Nanobody design against the PSP1 C-terminal domain of YaaT

The surface covered by this nanobody lay on the PSP1 C-terminal domain of Bacillus subtilis stage 0 sporulation protein YaaT. It was mostly helical, with charged and polar side chains set among hydrophobic ones, and took in part of a strand and nearby loops. All structures were computer models, and every effect on binding was predicted from them rather than measured.

Target sequence: RKVIRVADDRDLLIVEENKQEALSAFDICQKKVIEHGLDMKLVDVEFTFDRNKVIFYFTADGRVDFRELVKDLASIFKTRIELRQI

Starting nanobody: QLQLVESGGGLVQAGGSMRLSCAASRNIGTFSVGWHRQAPGKQRELVAKIIFIAPIYADSVKGRFTISRDNTKNTVYLQMNSLKVEDTAVYYCAAFDRKLQEAYWGQGTQVTVSS

Predicted complex (target, then binder):
């Protein structure tokens, strides 16, 4: 069982947590964008490999002041926040 | 090393309520936390978890169970209301350190719901 790196309950929790990480981060950021009344559309989210930063990709027709959004996101995720316009 | 110890399980009549607690041996404020359960002859299944600030529930427990955490006490709770016989299982506390990608499980506490 152990010789071939068979998944155990610990491994299954890790896989599930990683699947939920991006989904949960996207949903949280989307709700915060709405709460702050920002005119931007969240497109995607990416955690860096070392998990020290999360990048939120968005589109917008003009300039958006997201300083308060970044404060909220940093408090929630306990990680460096980058918003990247695409 | 992190230790998780569940408490609060036992026997309860259907329709009743029960609150489970999970005490962590150190600070888990940045961890995902959750509860899973395993009924006899079945696979372990997610009941509820908190990832970041968002609670997530299995469909079978939505509206009846509430997960919460108190980071000042390093404790995770599961409030179970309107209990049904099918909620009978061993309930396991789980914590996930997403930065280190490490998962921790408690030893479980039995919940038995009688009709």
């Amino acid at each position: 069982r152990k010789v071939i790196r068979v998944a155990d309950d610990r491994d299954l929790l890790i896989v599930e947590e990683n699947k939920q990480e991006a989904l949960s981060a996207f949903d949280i950021c989307q709700k915060k964008v709405i709460e702050h009344g920002l005119d931007m559309k969240l497109v995607d989210v990416e955690f860096t490999f070392d998990r020290n930063k999360v990048i939120f990709y968005f589109t917008a027709d003009g300039r958006v002041d997201f300083r308060e959004l970044v404060k909220d996101l940093a408090s929630i995720f306990k990680t460096r926040i980058e918003l990247r316009q695409i | 090393q992190l230790q998780l110890v569940e408490s609060g399980g036992g026997l309860v009549q259907a329709g009743g309520s029960m609150r489970l607690s999970c005490a962590a041996s150190r600070n888990i404020g940045t961890f995902s936390v959750g509860w899973h359960r395993q009924a006899p002859g079945k696979q372990r299944e997610l009941v509820a978890k908190i990832i970041f600030i968002a609670p997530i529930y299995a469909d079978s427990v939505k509206g009846r169970f509430t997960i919460s955490r108190d980071n000042t006490k390093n404790t995770v709770y599961l409030q179970m209301n309107s209990l049904k016989v099918e909620d009978t299982a061993v309930y396991y506390c789980a914590a996930f350190d997403r930065k280190l990608q490490e998962a921790y499980w408690g030893q479980g506490t039995q919940v038995t719901v009688s009709s």

Residues were numbered sequentially along each chain, not by an antibody scheme. Each variant was built from and compared with the template, meaning the best design so far.

1. Q101L and A103L changed CDR3, where Q101 had hydrogen-bonded to target N18 and A103 had rested against target R10, L13 and I14. Predicted affinity decreased sharply, and the starting design remained the template. No reliable bound arrangement emerged. Leucine cannot replace glutamine's side-chain hydrogen bond, which may have mattered.

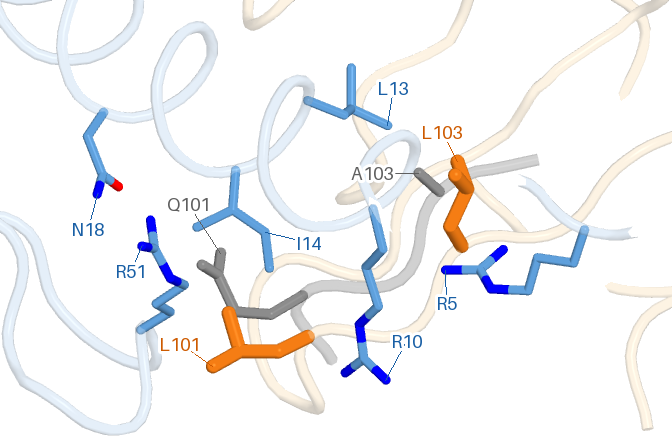
A103L and Q101L, with old side chains gray, new ones orange and target residues, including R10, L13, I14 and N18, blue. These views use one predicted model apiece and draw its polar contacts as dashes; only those that persist from model to model count as bonds in the text.

2. S32R in CDR1 and K49H in CDR2 replaced partners of target E17, which had a hydrogen bond with S32 and a salt bridge with K49. Predicted affinity decreased, so neither edit was kept. R32 formed salt bridges with target E17 and E21, but the binder shifted and its F52 left target S24 and A25. Accommodating arginine probably cost packing elsewhere.

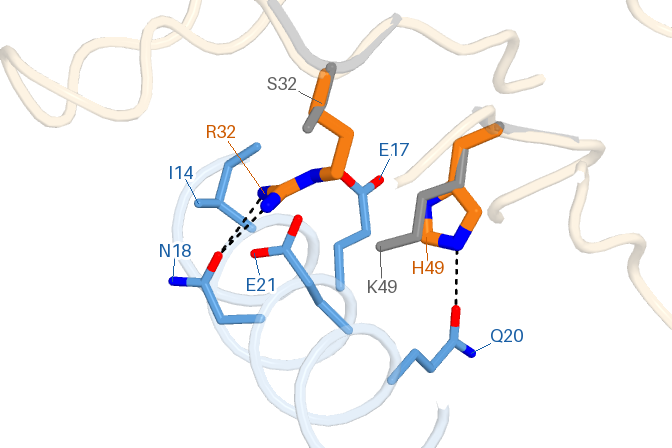
K49H and S32R near target E17, N18, Q20 and E21, with the old binder laid onto the new pose.

3. F96R and A103W altered CDR3 residues that had both touched target I14, with F96 also meeting target E17. A large decrease in predicted affinity followed, and the template stood. The binder could not be placed with confidence, so no contacts explained the loss.

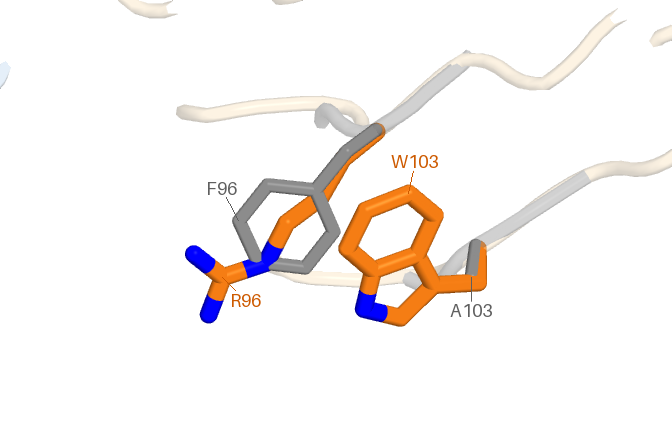
F96R and A103W, with the old binder laid onto the new pose.

4. T30S was paired with Q101L. In CDR1, T30 had only grazed target K78, while Q101 had bonded to target N18. Predicted affinity decreased steeply, and both edits were dropped. The binding position was uncertain; the edit shared with variant 1 cast suspicion on Q101L without isolating it.

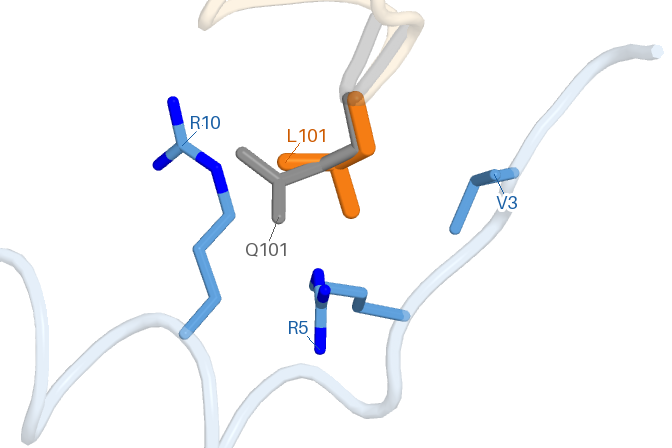
Q101L with target V3, R5 and R10, the old binder overlaid on the new pose.

5. A103Y enlarged the alanine beside target R10, L13 and I14. Predicted affinity increased, and this variant became the template. Y103 lay against target L13 and E17 and hydrogen-bonded to E17. Tyrosine seemed to suit this mixed patch, offering a ring to the leucine and a hydroxyl to the glutamate.

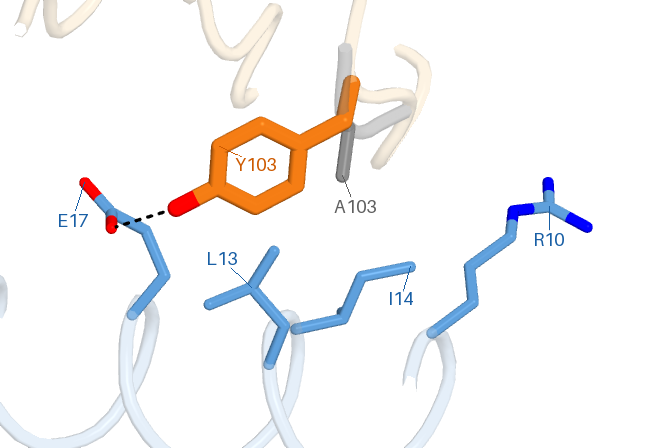
A103Y beside target R10, L13, I14 and E17.

6. A54T changed a CDR2 alanine that had brushed target S24. The result was a large decrease in predicted affinity, leaving the template as it was. With no dependable model of the complex, the cause remained unclear.

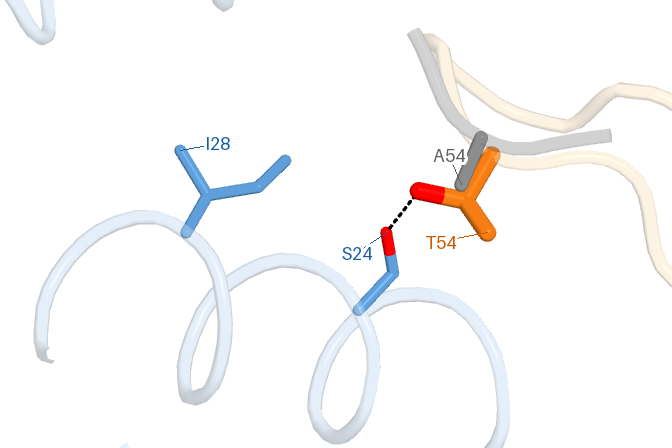
A54T with target S24 and I28.

7. F52Y, R98Y and K99R came together. In CDR2, F52 had sat among target E21, S24, A25, I28, F47 and F77; in CDR3, R98 had formed a salt bridge with target E21, and K99 a hydrogen bond with target N52. Predicted affinity increased, and all three edits entered the template. Y52 hydrogen-bonded to target E21 while retaining the aromatic contacts, Y98 bonded to the side chain and backbone of target E17, and R99 bonded to the backbone of target D50 and R51. These polar links plausibly helped, though no single edit could be credited.

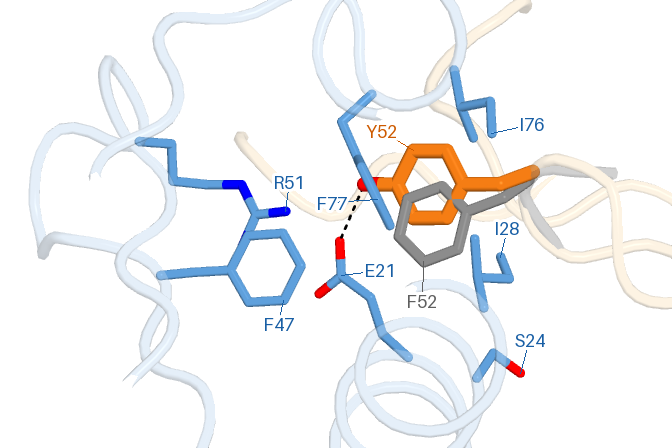
F52Y among target E21, F47, I76 and F77.

8. Y52F, Y98R and Y103A restored starting residues where Y52 had hydrogen-bonded to target E21, and Y98 and Y103 to target E17. Predicted affinity decreased greatly, so the tyrosines stayed. F52 still met target F47 and F77, and R98 regained its salt bridge, but A103 reached only target L13. These contacts apparently could not make up for the tyrosines' combined packing and hydrogen bonds.

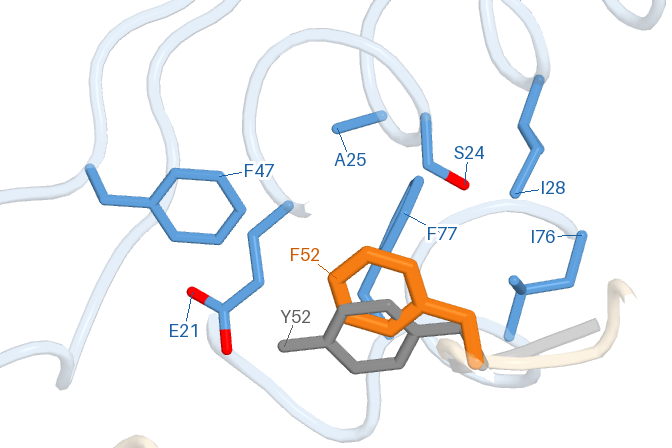
Y52F among target E21, S24, I28, F47 and F77.

9. Y98R alone replaced the ring that had bonded to target E17 and leaned on target E21 and R51. This decreased predicted affinity, and the template kept Y98. R98 paired with target E21 but made no contact with E17, and binder Y52 lost its bond to E21. Tyrosine was thus favored here, perhaps because arginine competed with Y52 for the same glutamate.

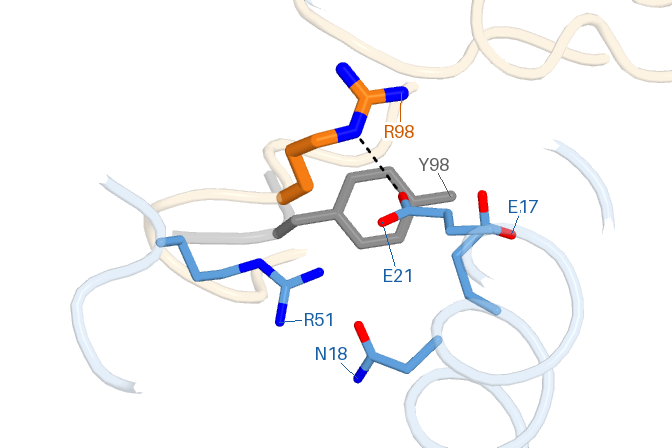
Y98R near target E17, N18, E21 and R51.

10. I53M and Q101L changed a CDR2 residue lying against target I28 and I76 and the glutamine bonded to target N18. Predicted affinity showed a steep decrease, and neither edit was retained. M53 kept the same partners, whereas L101 traded N18 for packing against target I14 and a backbone hydrogen bond to target R10. Every variant carrying Q101L had fared badly, suggesting that the N18 bond mattered, although that edit was never tested alone.

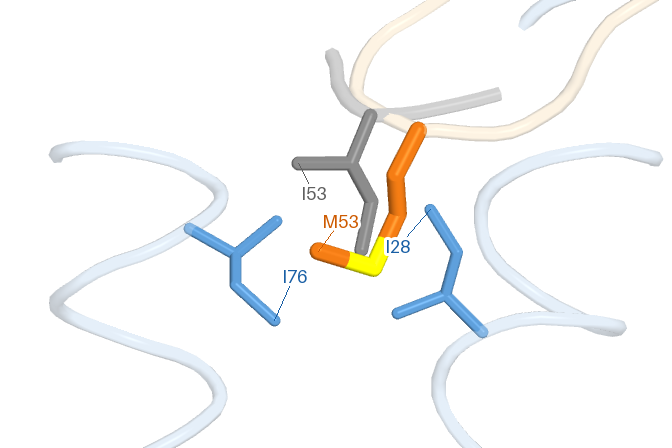
I53M beside target I28 and I76.

11. T30S, S32T and R99G were combined. T30 had touched target K78, S32 had bonded to target E17, and R99 had held the backbone of target D50 and R51. Predicted affinity decreased sharply, and the template was unchanged. S30 made no lasting contact, while T32 and G99 merely skimmed target E17 and R51, respectively. Loosening several attachments at once was the likely cause.

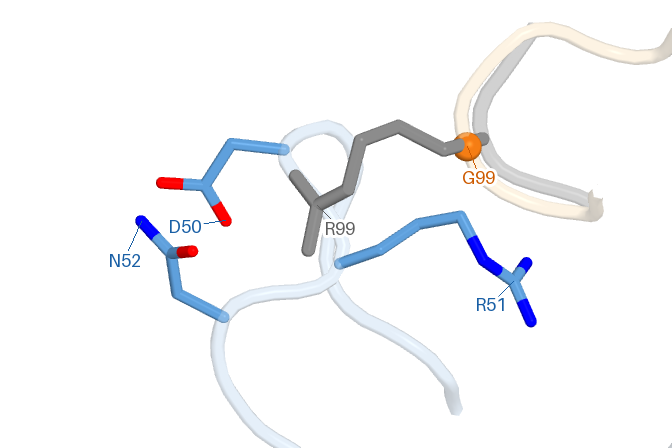
R99G next to target D50, R51 and N52.

12. Y103V replaced the tyrosine spanning target L13, I14 and E17. A decrease in predicted affinity left Y103 in the template. Valine contacted only target L13, and binder Y98 lost its bond to the target E17 backbone. Like alanine, valine seemed to lack the reach and hydroxyl needed to engage E17.

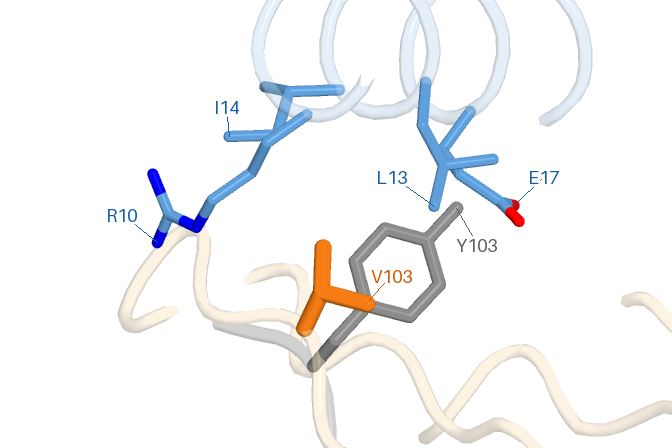
Y103V beside target R10, L13, I14 and E17.

13. Y98R, R99E and Y103L replaced both tyrosines bonded to target E17 and the arginine on the target D50–R51 loop. Predicted affinity decreased by a wide margin, and the edits were discarded. No trustworthy complex was obtained. Losing the E17 bonds and bringing a negative charge toward target D50 may both have contributed.

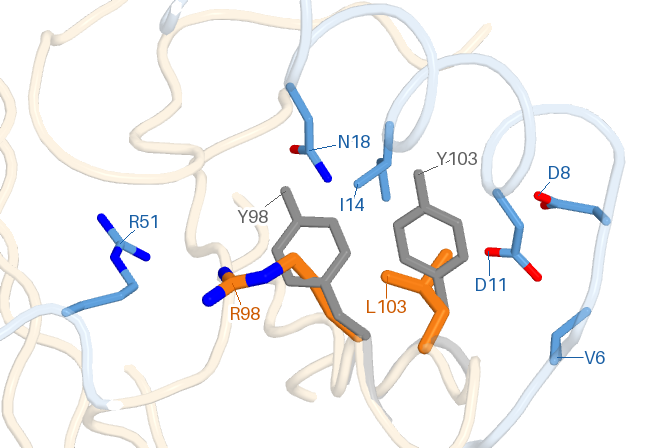
Y103L and Y98R with target D11, I14, N18 and R51, the old binder overlaid on the new pose.

14. G29D and A54T changed a CDR1 glycine without a stable target contact and an alanine that by now rested on target I28. Predicted affinity increased, and both edits were kept. D29 lay against target K78, T54 hydrogen-bonded to target S24, and the backbone of binder I51 also bonded to S24. Given variant 6, any benefit from T54 probably depended on D29 or on the edits from variant 7.

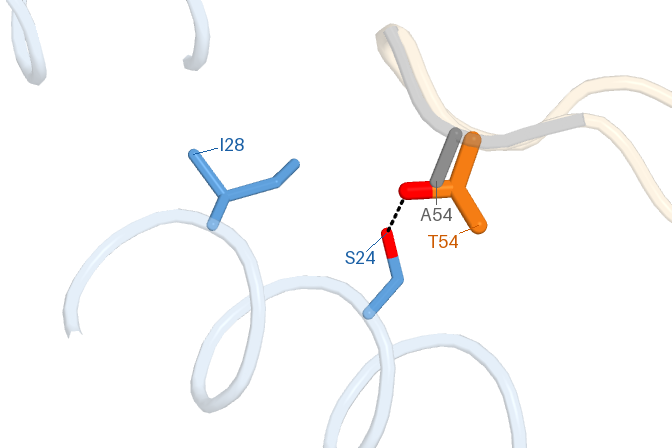
A54T beside target S24 and I28.

This last template was the best design overall, carrying G29D, F52Y, A54T, R98Y, K99R and A103Y. Its interface was modelled with confidence, and its predicted affinity was far above that of the start.

Final nanobody: QLQLVESGGGLVQAGGSMRLSCAASRNIDTFSVGWHRQAPGKQRELVAKIIYITPIYADSVKGRFTISRDNTKNTVYLQMNSLKVEDTAVYYCAAFDYRLQEYYWGQGTQVTVSS

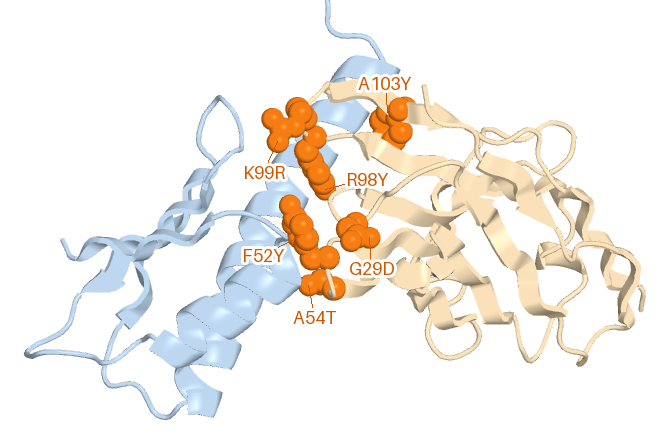
The final complex, with the target pale blue, the binder pale orange and side chains that differ from the start as orange spheres.

The predictions favored side chains that combined packing with hydrogen bonding around target E17 and E21. The clearest evidence was for tyrosine at binder positions 98 and 103, each tested by single edits. Support from combined edits extended to Y52 at target E21 and the F47/F77 patch, a small hydroxyl at 32 and lysine at 49 facing target E17, aromatic F96 on target I14, the Q101 amide on target N18, and R99 on the target loop backbone. Binder I51 and I53 supplied further packing, while D29 and T54 were favored only as a pair. The predictions argued against small nonpolar residues at 103, stripping away hydrogen-bonding groups, and introducing arginine at 32 or 98 merely because a target glutamate lay nearby.